User: A phenylalanine on one helix stands out in this site, on a bacterial PUA domain-containing protein. How does this antibody Fv meet it?

Target: MPKKGLAARERWIAFGTKPKGRISVDDGAKEALLNGKSLLSVGITVLEGNFETGDIVSVIDRESSEFARGKAGLSSKQLDKVKGSRYDKEIIHRDNIVIL

Starting Fv: VH: DVQLQESGPSLVKPSQTLSLTCSVTGDSVTSNAWSWIRKFPGNRLEYMGYVIRSGAIVYNPSLKSRISITRDTSKNQYYLDLNSVTTEDTATYYCANKNKGYWGQGTLVTVSA VL: DIVLTQSPATLSVTPGNSVSLSCRASQSVDWSLHWYQQKSHESPRLLIKFVKNLKSGIPSRFSGSGSGTDFTLSINSVETEDFGMYFCQQTDDDSFTFGGGTKLEIK

This is the structural model for those sequences.
Amino acid sequence: MPKKGLAARERWIAFGTKPKGRISVDDGAKEALLNGKSLLSVGITVLEGNFETGDIVSVIDRESSEFARGKAGLSSKQLDKVKGSRYDKEIIHRDNIVIL
Amino acid sequence: DVQLQESGPSLVKPSQTLSLTCSVTGDSVTSNAWSWIRKFPGNRLEYMGYVIRSGAIVYNPSLKSRISITRDTSKNQYYLDLNSVTTEDTATYYCANKNKGYWGQGTLVTVSA
Amino acid sequence: DIVLTQSPATLSVTPGNSVSLSCRASQSVDWSLHWYQQKSHESPRLLIKFVKNLKSGIPSRFSGSGSGTDFTLSINSVETEDFGMYFCQQTDDDSFTFGGGTKLEIK
């Protein structure tokens, strides 16, 4: 069984609150997330919904399947300006991503 | 290709535990999220719960006191236990790949004295 | 819990005609509404995710629309292989409630 502290944070990100938005990603970004890496702006293809920094968002693959959830490091407005481009910081830090 | 096959008893007596197995081939049970869903007579579907890649589990709140979902990675299987069944639990039970929406063929379980 | 009400319960149609199937939620489910098809003696299959996104391999004559509480599955020029049951499902909360279904049958 996972440790209570890790399980509690994982459960909060994955199940504890309703996602406020959806972030669609390309295949490279999906592979990176499945390998435990952070979500970067360059891998984002479509952004839907209105959310603030700290909100939970769904991460959607090219087949429109929700495969992960994460705590957004930027608001939807900020992210819309940088999606698909190089950006200095991860959009969702790996510690704030749960693979579903 | 990923395939899912439900197995278990077709007849269970009231008050007993209904136990089903889903055998997964073509994928690892720890690589995806996996669900149990049932279809009652009269075409009503009920989502029962799912387990995600890490092993964390979500149950339908309506079933939370009676349901258990577990995995066995060495056999590449996951399981449903439903306690204290009644005739109202008679249904076709399906296992499914949650994220891709592929379902097994289903197995009918009848709860009868 | 969130209740999904599908209408009509049964819809008779001549192949070649178009139909619309309704799904109404008792409260907003935002974009978390999905559609399944189940033909006789088959398992359900996912048709549409998140209101409007067709699953790979699903014919383009299927489309979805709506938002919030009112959703529609449309089938343009129904084919004989389309007859069967259609269910909506919400995933906004943990119950993942299904609608009661619409039976699409040949007229």
């Amino acid at each position: 069984m996972p440790k209570k502290g890790l399980a509690a944070r994982e459960r909060w990100i994955a199940f504890g609150t309703k996602p406020k938005g959806r972030i669609s990603v390309d295949d490279g970004a999906k592979e990176a997330l499945l390998n435990g890496k952070s979500l970067l702006s360059v891998g984002i293809t479509v952004l839907e919904g209105n959310f603030e920094t700290g909100d939970i968002v769904s991460v959607i693959d090219r087949e429109s399947s929700e495969f992960a959830r994460g705590k957004a490091g930027l608001s939807s407005k900020q992210l819309d300006k940088v999606k698909g481009s190089r950006y200095d910081k991860e959009i969702i830090h790996r510690d704030n991503i749960v693979i579903l | 290709d990923v395939q899912l096959q439900e197995s278990g008893p077709s007849l269970v007596k009231p008050s007993q535990t209904l136990s089903l197995t889903c055998s997964v081939t073509g994928d690892s049970v720890t690589s995806n999220a996996w669900s149990w869903i049932r279809k009652f007579p009269g075409n009503r579907l009920e989502y029962m719960g799912y387990v995600i890649r890490s092993g964390a589990i979500v149950y339908n709140p309506s079933l939370k006191s009676r349901i258990s979902i577990t995995r066995d990675t060495s056999k590449n299987q996951y399981y449903l236990d439903l306690n204290s069944v009644t005739t109202e639990d008679t249904a076709t039970y399906y296992c499914a790949n949650k994220n891709k929406g592929y379902w097994g063929q289903g197995t009918l379980v009848t709860v009868s004295a | 819990d969130i209740v999904l009400t599908q209408s009509p319960a049964t819809l008779s149609v001549t192949p070649g005609n178009s139909v619309s199937l309704s799904c109404r939620a008792s409260q907003s489910v935002d974009w978390s509404l999905h559609w399944y098809q189940q033909k006789s003696h088959e398992s359900p299959r996912l048709l549409i995710k998140f209101v409007k996104n067709l699953k790979s391999g699903i014919p383009s004559r299927f489309s979805g629309s709506g938002s919030g509480t009112d959703f529609t599955l449309s089938i343009n020029s129904v084919e004989t292989e389309d007859f069967g049951m259609y269910f909506c499902q919400q995933t906004d909360d943990d119950s993942f409630t299904f609608g009661g279904g619409t039976k699409l049958e040949i007229k």

Model: That is target F15, surrounded by heavy-chain Y50, I52, A56 and V58, numbering sequentially along each chain. The light chain covers target K18, R22, I60 and the loop around S64. All structures and outcomes here are computed predictions, not measurements.

User: Does the light-chain D92L mutant show enhanced predicted affinity over the parent sequence?

Model: No, comparable. D92 in CDR-L3 packs against target K18 and forms a salt bridge with it. Leucine keeps only the packing, and light-chain F50 loses touch with target E66. The charge pair seems dispensable, but the parent stays unchanged.

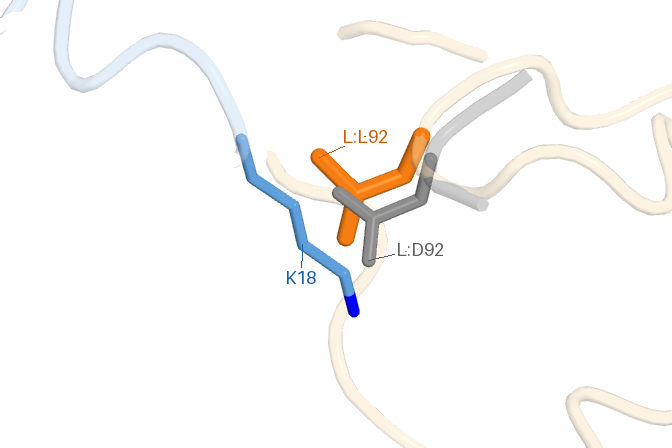
Light-chain D92L beside target K18, with the old side chain gray, the new one orange and target residues blue. These views use one predicted model apiece and draw its polar contacts as dashes; the text goes by what most predictions agree on, which may be fewer bonds.

User: Does heavy-chain I57T favour binding or disfavour it?

Model: Neither, the prediction suggests. This CDR-H2 residue hydrogen-bonds to target R11 through its backbone, which threonine does equally. I57 stays.

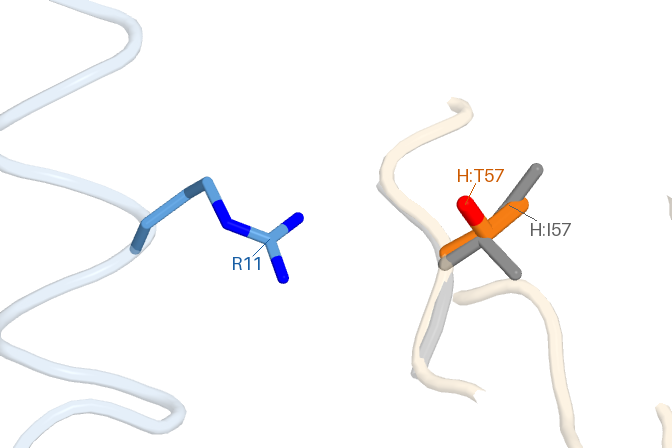
Heavy-chain I57T with target R11.

User: Is heavy-chain R53L harmful or helpful to the complex?

Model: Very harmful, as modelled. R53 in CDR-H2 hydrogen-bonds to the backbone of target L34 and packs against I99. Leucine is shorter and its side chain cannot donate that bond. The mutant has no reliable placement on the target and is dropped.

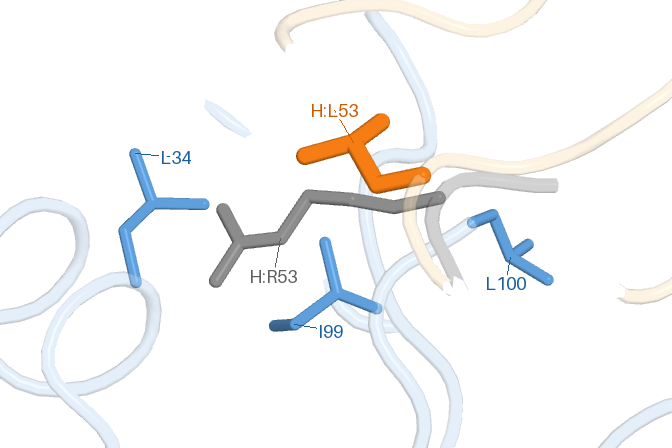
Heavy-chain R53L with target L34, I99 and L100.

User: Does heavy-chain Y50Q enhance affinity?

Model: No, predicted affinity is greatly diminished. Y50 in CDR-H2 rests against target F15, whereas with glutamine no convincing complex emerges. A flexible amide is probably a poor substitute for a broad ring beside phenylalanine.

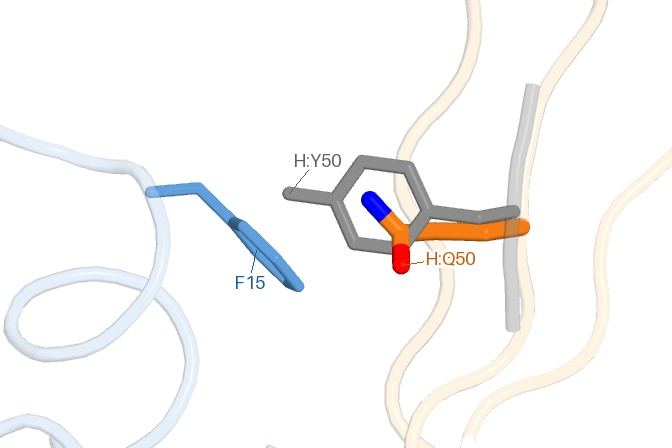
Heavy-chain Y50Q with target F15.

User: Does heavy-chain S54D favour binding or disfavour it?

Model: It disfavours predicted binding. S54 in CDR-H2 hydrogen-bonds to target E10, while aspartate loses that bond and touches L6. Trading a donor for a negative charge near glutamate plausibly explains the cost, and serine stays.

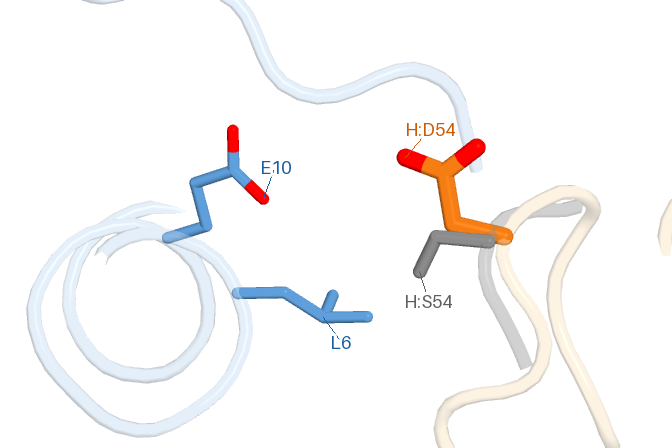
Heavy-chain S54D with target L6 and E10.

User: Is heavy-chain Y50N harmful or helpful?

Model: Very harmful in the prediction. As with glutamine, the model cannot settle on a bound arrangement. Both amides remove the ring that meets target F15, suggesting that its surface matters here.

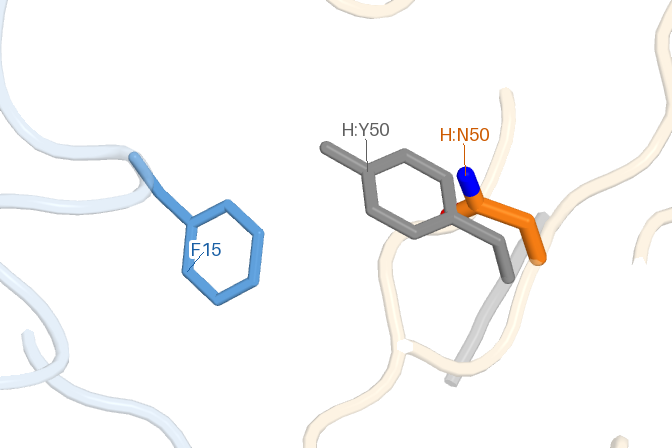
Heavy-chain Y50N with target F15.

User: Does the heavy-chain R53Y mutant show enhanced affinity?

Model: No, computed affinity falls sharply. No trustworthy pose replaces arginine's contacts with target L34 and I99. Since leucine and tyrosine both fare badly, the position probably needs arginine's flexible reach and donor groups more than bulk.

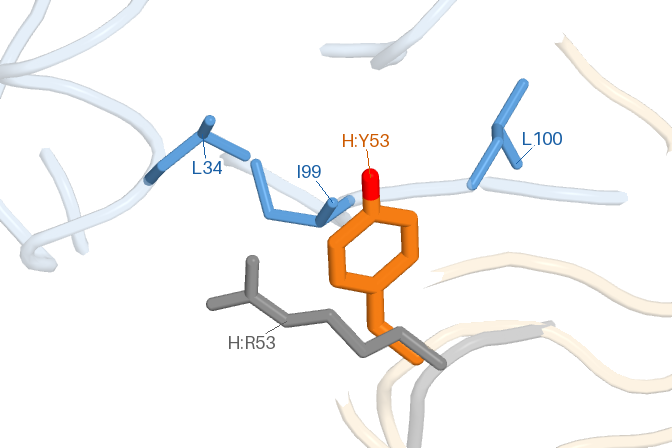
Heavy-chain R53Y with target L34, I99 and L100.

User: Does heavy-chain S54H favour binding or disfavour it?

Model: The model says it disfavours it. Histidine loses the bond to target E10 and packs against L6, as heavy-chain A56 now does too. Light-chain W31 loses target K20, and light-chain K49 loses its contacts with S64 and S65. Histidine is not acidic, so the missing E10 bond is the likelier problem shared with aspartate. The parent is still the starting sequence.

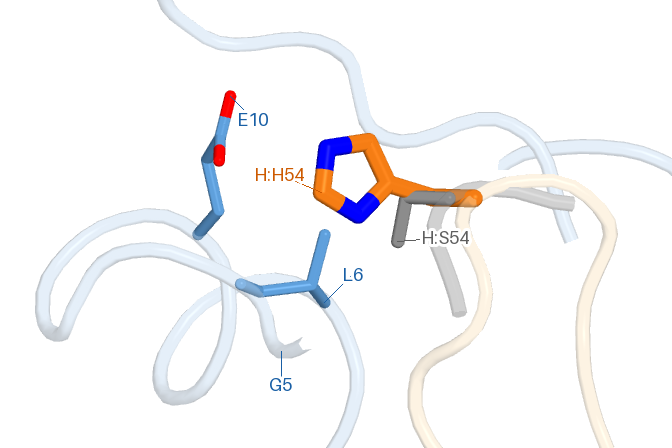
Heavy-chain S54H with target G5, L6 and E10.

User: Is heavy-chain K98R harmful or helpful?

Model: Helpful, as predicted. K98 in CDR-H3 has no consistent contact with the target, while arginine forms a salt bridge with E66. Its longer reach and broad charged tip probably make this possible. The bridge apparently outweighs the nearby positive charge of target R69 and the loss of light-chain K49's contacts with S64 and S65. This mutant becomes the parent sequence.

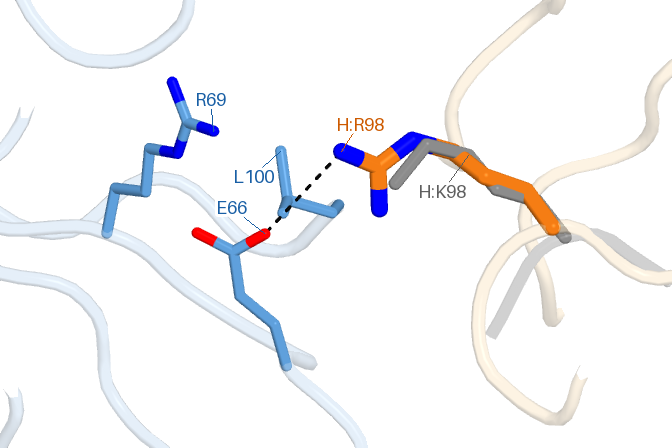
Heavy-chain K98R with target E66, R69 and L100.

User: On this parent, does heavy-chain I57T enhance affinity?

Model: No, modelled affinity is comparable. Isoleucine's backbone bond to target R11 disappears, and threonine makes no lasting contact. That bond seems to contribute little, and the mutation is not kept.

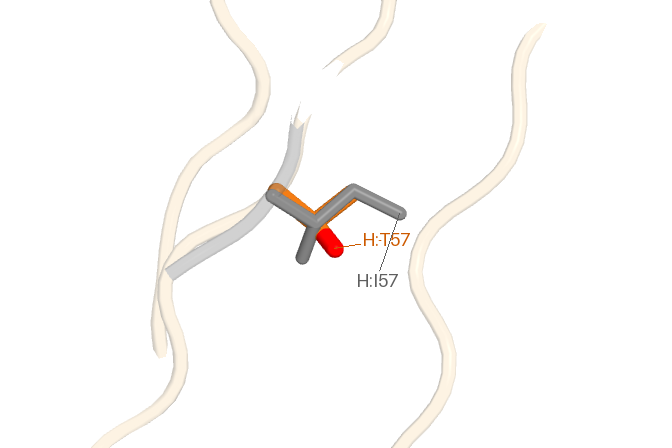
Heavy-chain I57T, with no target residue near enough to draw.

User: Does heavy-chain I52Y favour binding or disfavour it?

Model: It strongly disfavours predicted binding. I52 in CDR-H2 packs against target F15 and L100, and the tyrosine mutant finds no dependable pose. The space may fit a compact, branched side chain but not a long ring with a polar tip. Isoleucine stays.

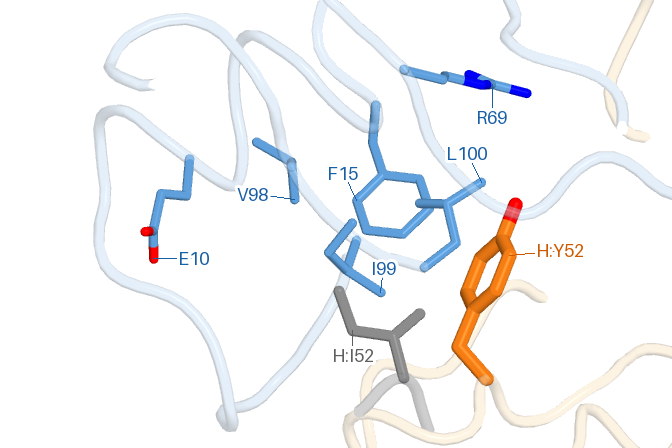
Heavy-chain I52Y with target E10, F15, R69, V98, I99 and L100.

User: Is light-chain F50W harmful or helpful?

Model: Helpful, by the computation. F50 in CDR-L2 packs against target R22 and I60. Tryptophan keeps both, extends to S64 and hydrogen-bonds to its backbone. The larger ring and its NH donor, which phenylalanine lacks, likely suit this partly polar patch. The mutation joins heavy-chain K98R in the parent.

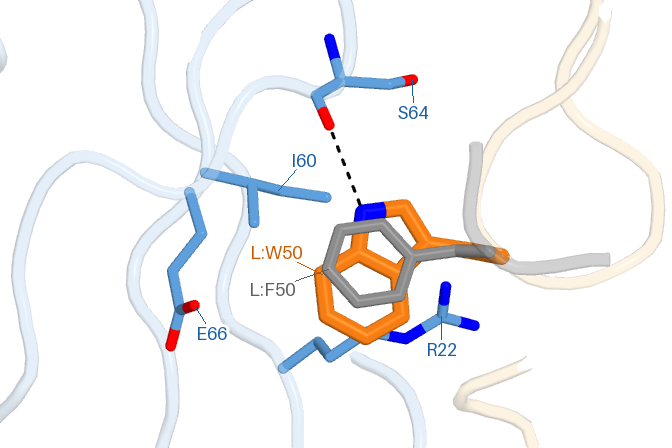
Light-chain F50W with target R22, I60, S64 and E66.

User: Does the heavy-chain V58F mutant show enhanced affinity?

Model: Yes, predicted affinity is enhanced. Valine and phenylalanine at this CDR-H2 position both pack against target F15, so no new partner explains the gain. The ring may simply cover F15 more fully. This mutation is also carried forward.

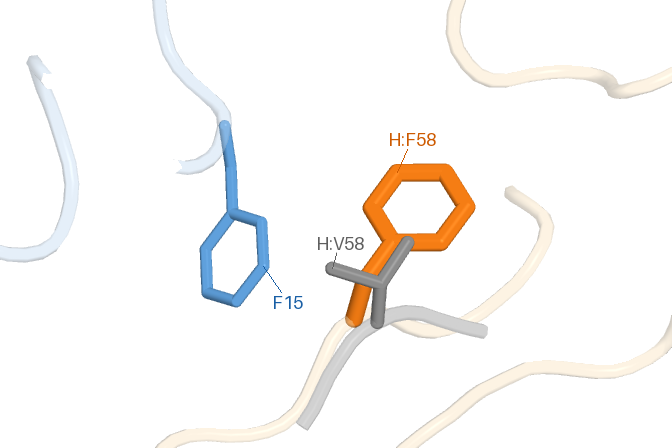
Heavy-chain V58F with target F15.

User: With F58 next door, does heavy-chain I57T favour binding or disfavour it?

Model: Neither, going by the model. Both residues make the backbone bond to target R11. The swap is neutral in each background, consistent with a side chain that does little at the interface, and I57 remains.

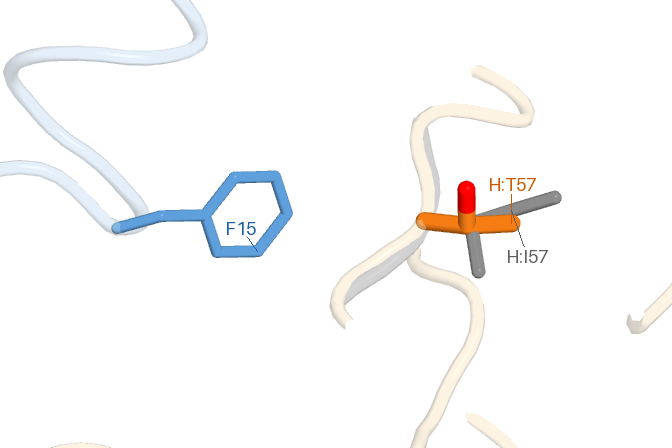
Heavy-chain I57T with target F15.

User: Is light-chain D30N harmful or helpful?

Model: Neither; it is predicted to be roughly neutral. In the parent, D30 in CDR-L1 forms a salt bridge with target K18, while asparagine has no stable contact. Light-chain D92 remains available to pair with K18, which may cushion the loss. The parent keeps D30.

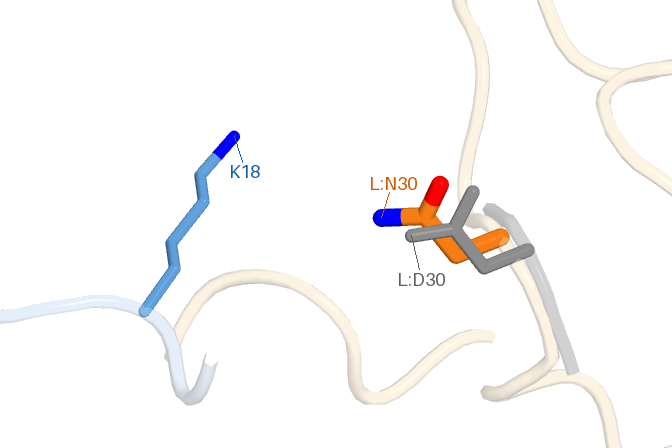
Light-chain D30N with target K18.

User: Which design comes out best overall?

Model: The one with heavy-chain V58F+K98R and light-chain F50W. It is predicted to bind far better than the start, with a confidently modelled interface.

Final Fv: VH: DVQLQESGPSLVKPSQTLSLTCSVTGDSVTSNAWSWIRKFPGNRLEYMGYVIRSGAIFYNPSLKSRISITRDTSKNQYYLDLNSVTTEDTATYYCANRNKGYWGQGTLVTVSA VL: DIVLTQSPATLSVTPGNSVSLSCRASQSVDWSLHWYQQKSHESPRLLIKWVKNLKSGIPSRFSGSGSGTDFTLSINSVETEDFGMYFCQQTDDDSFTFGGGTKLEIK

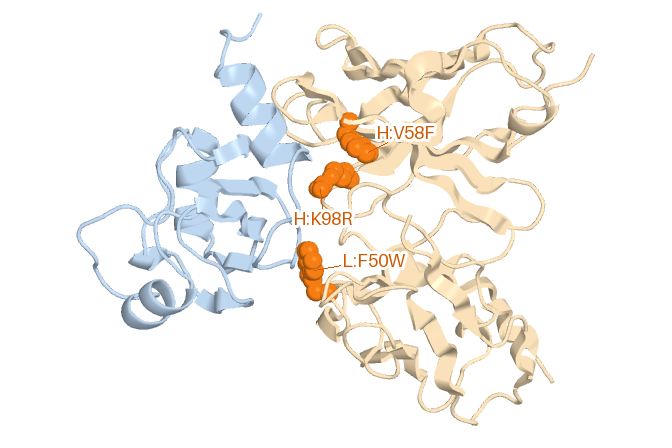
The whole final complex, with the target pale blue, the binder pale orange and side chains that differ from the start as orange spheres.

User: What does this target want from a binder?

Model: The predictions favour close packing around target F15, with aromatic rings at heavy-chain 50 and 58 and a compact isoleucine at 52. They also favour well-placed donors: heavy-chain R53 for the backbone of target L34, heavy-chain S54 for E10, and light-chain W50 for the S64 backbone while it covers R22 and I60. Arginine at heavy-chain 98 supplies the charge partner for target E66.

Heavy-chain 57 tolerates threonine, and either light-chain salt bridge to target K18 can go, though losing both is untested. The heavy-chain changes to avoid, according to the predictions, are amides at 50, tyrosine at 52, leucine or tyrosine at 53, and aspartate or histidine at 54.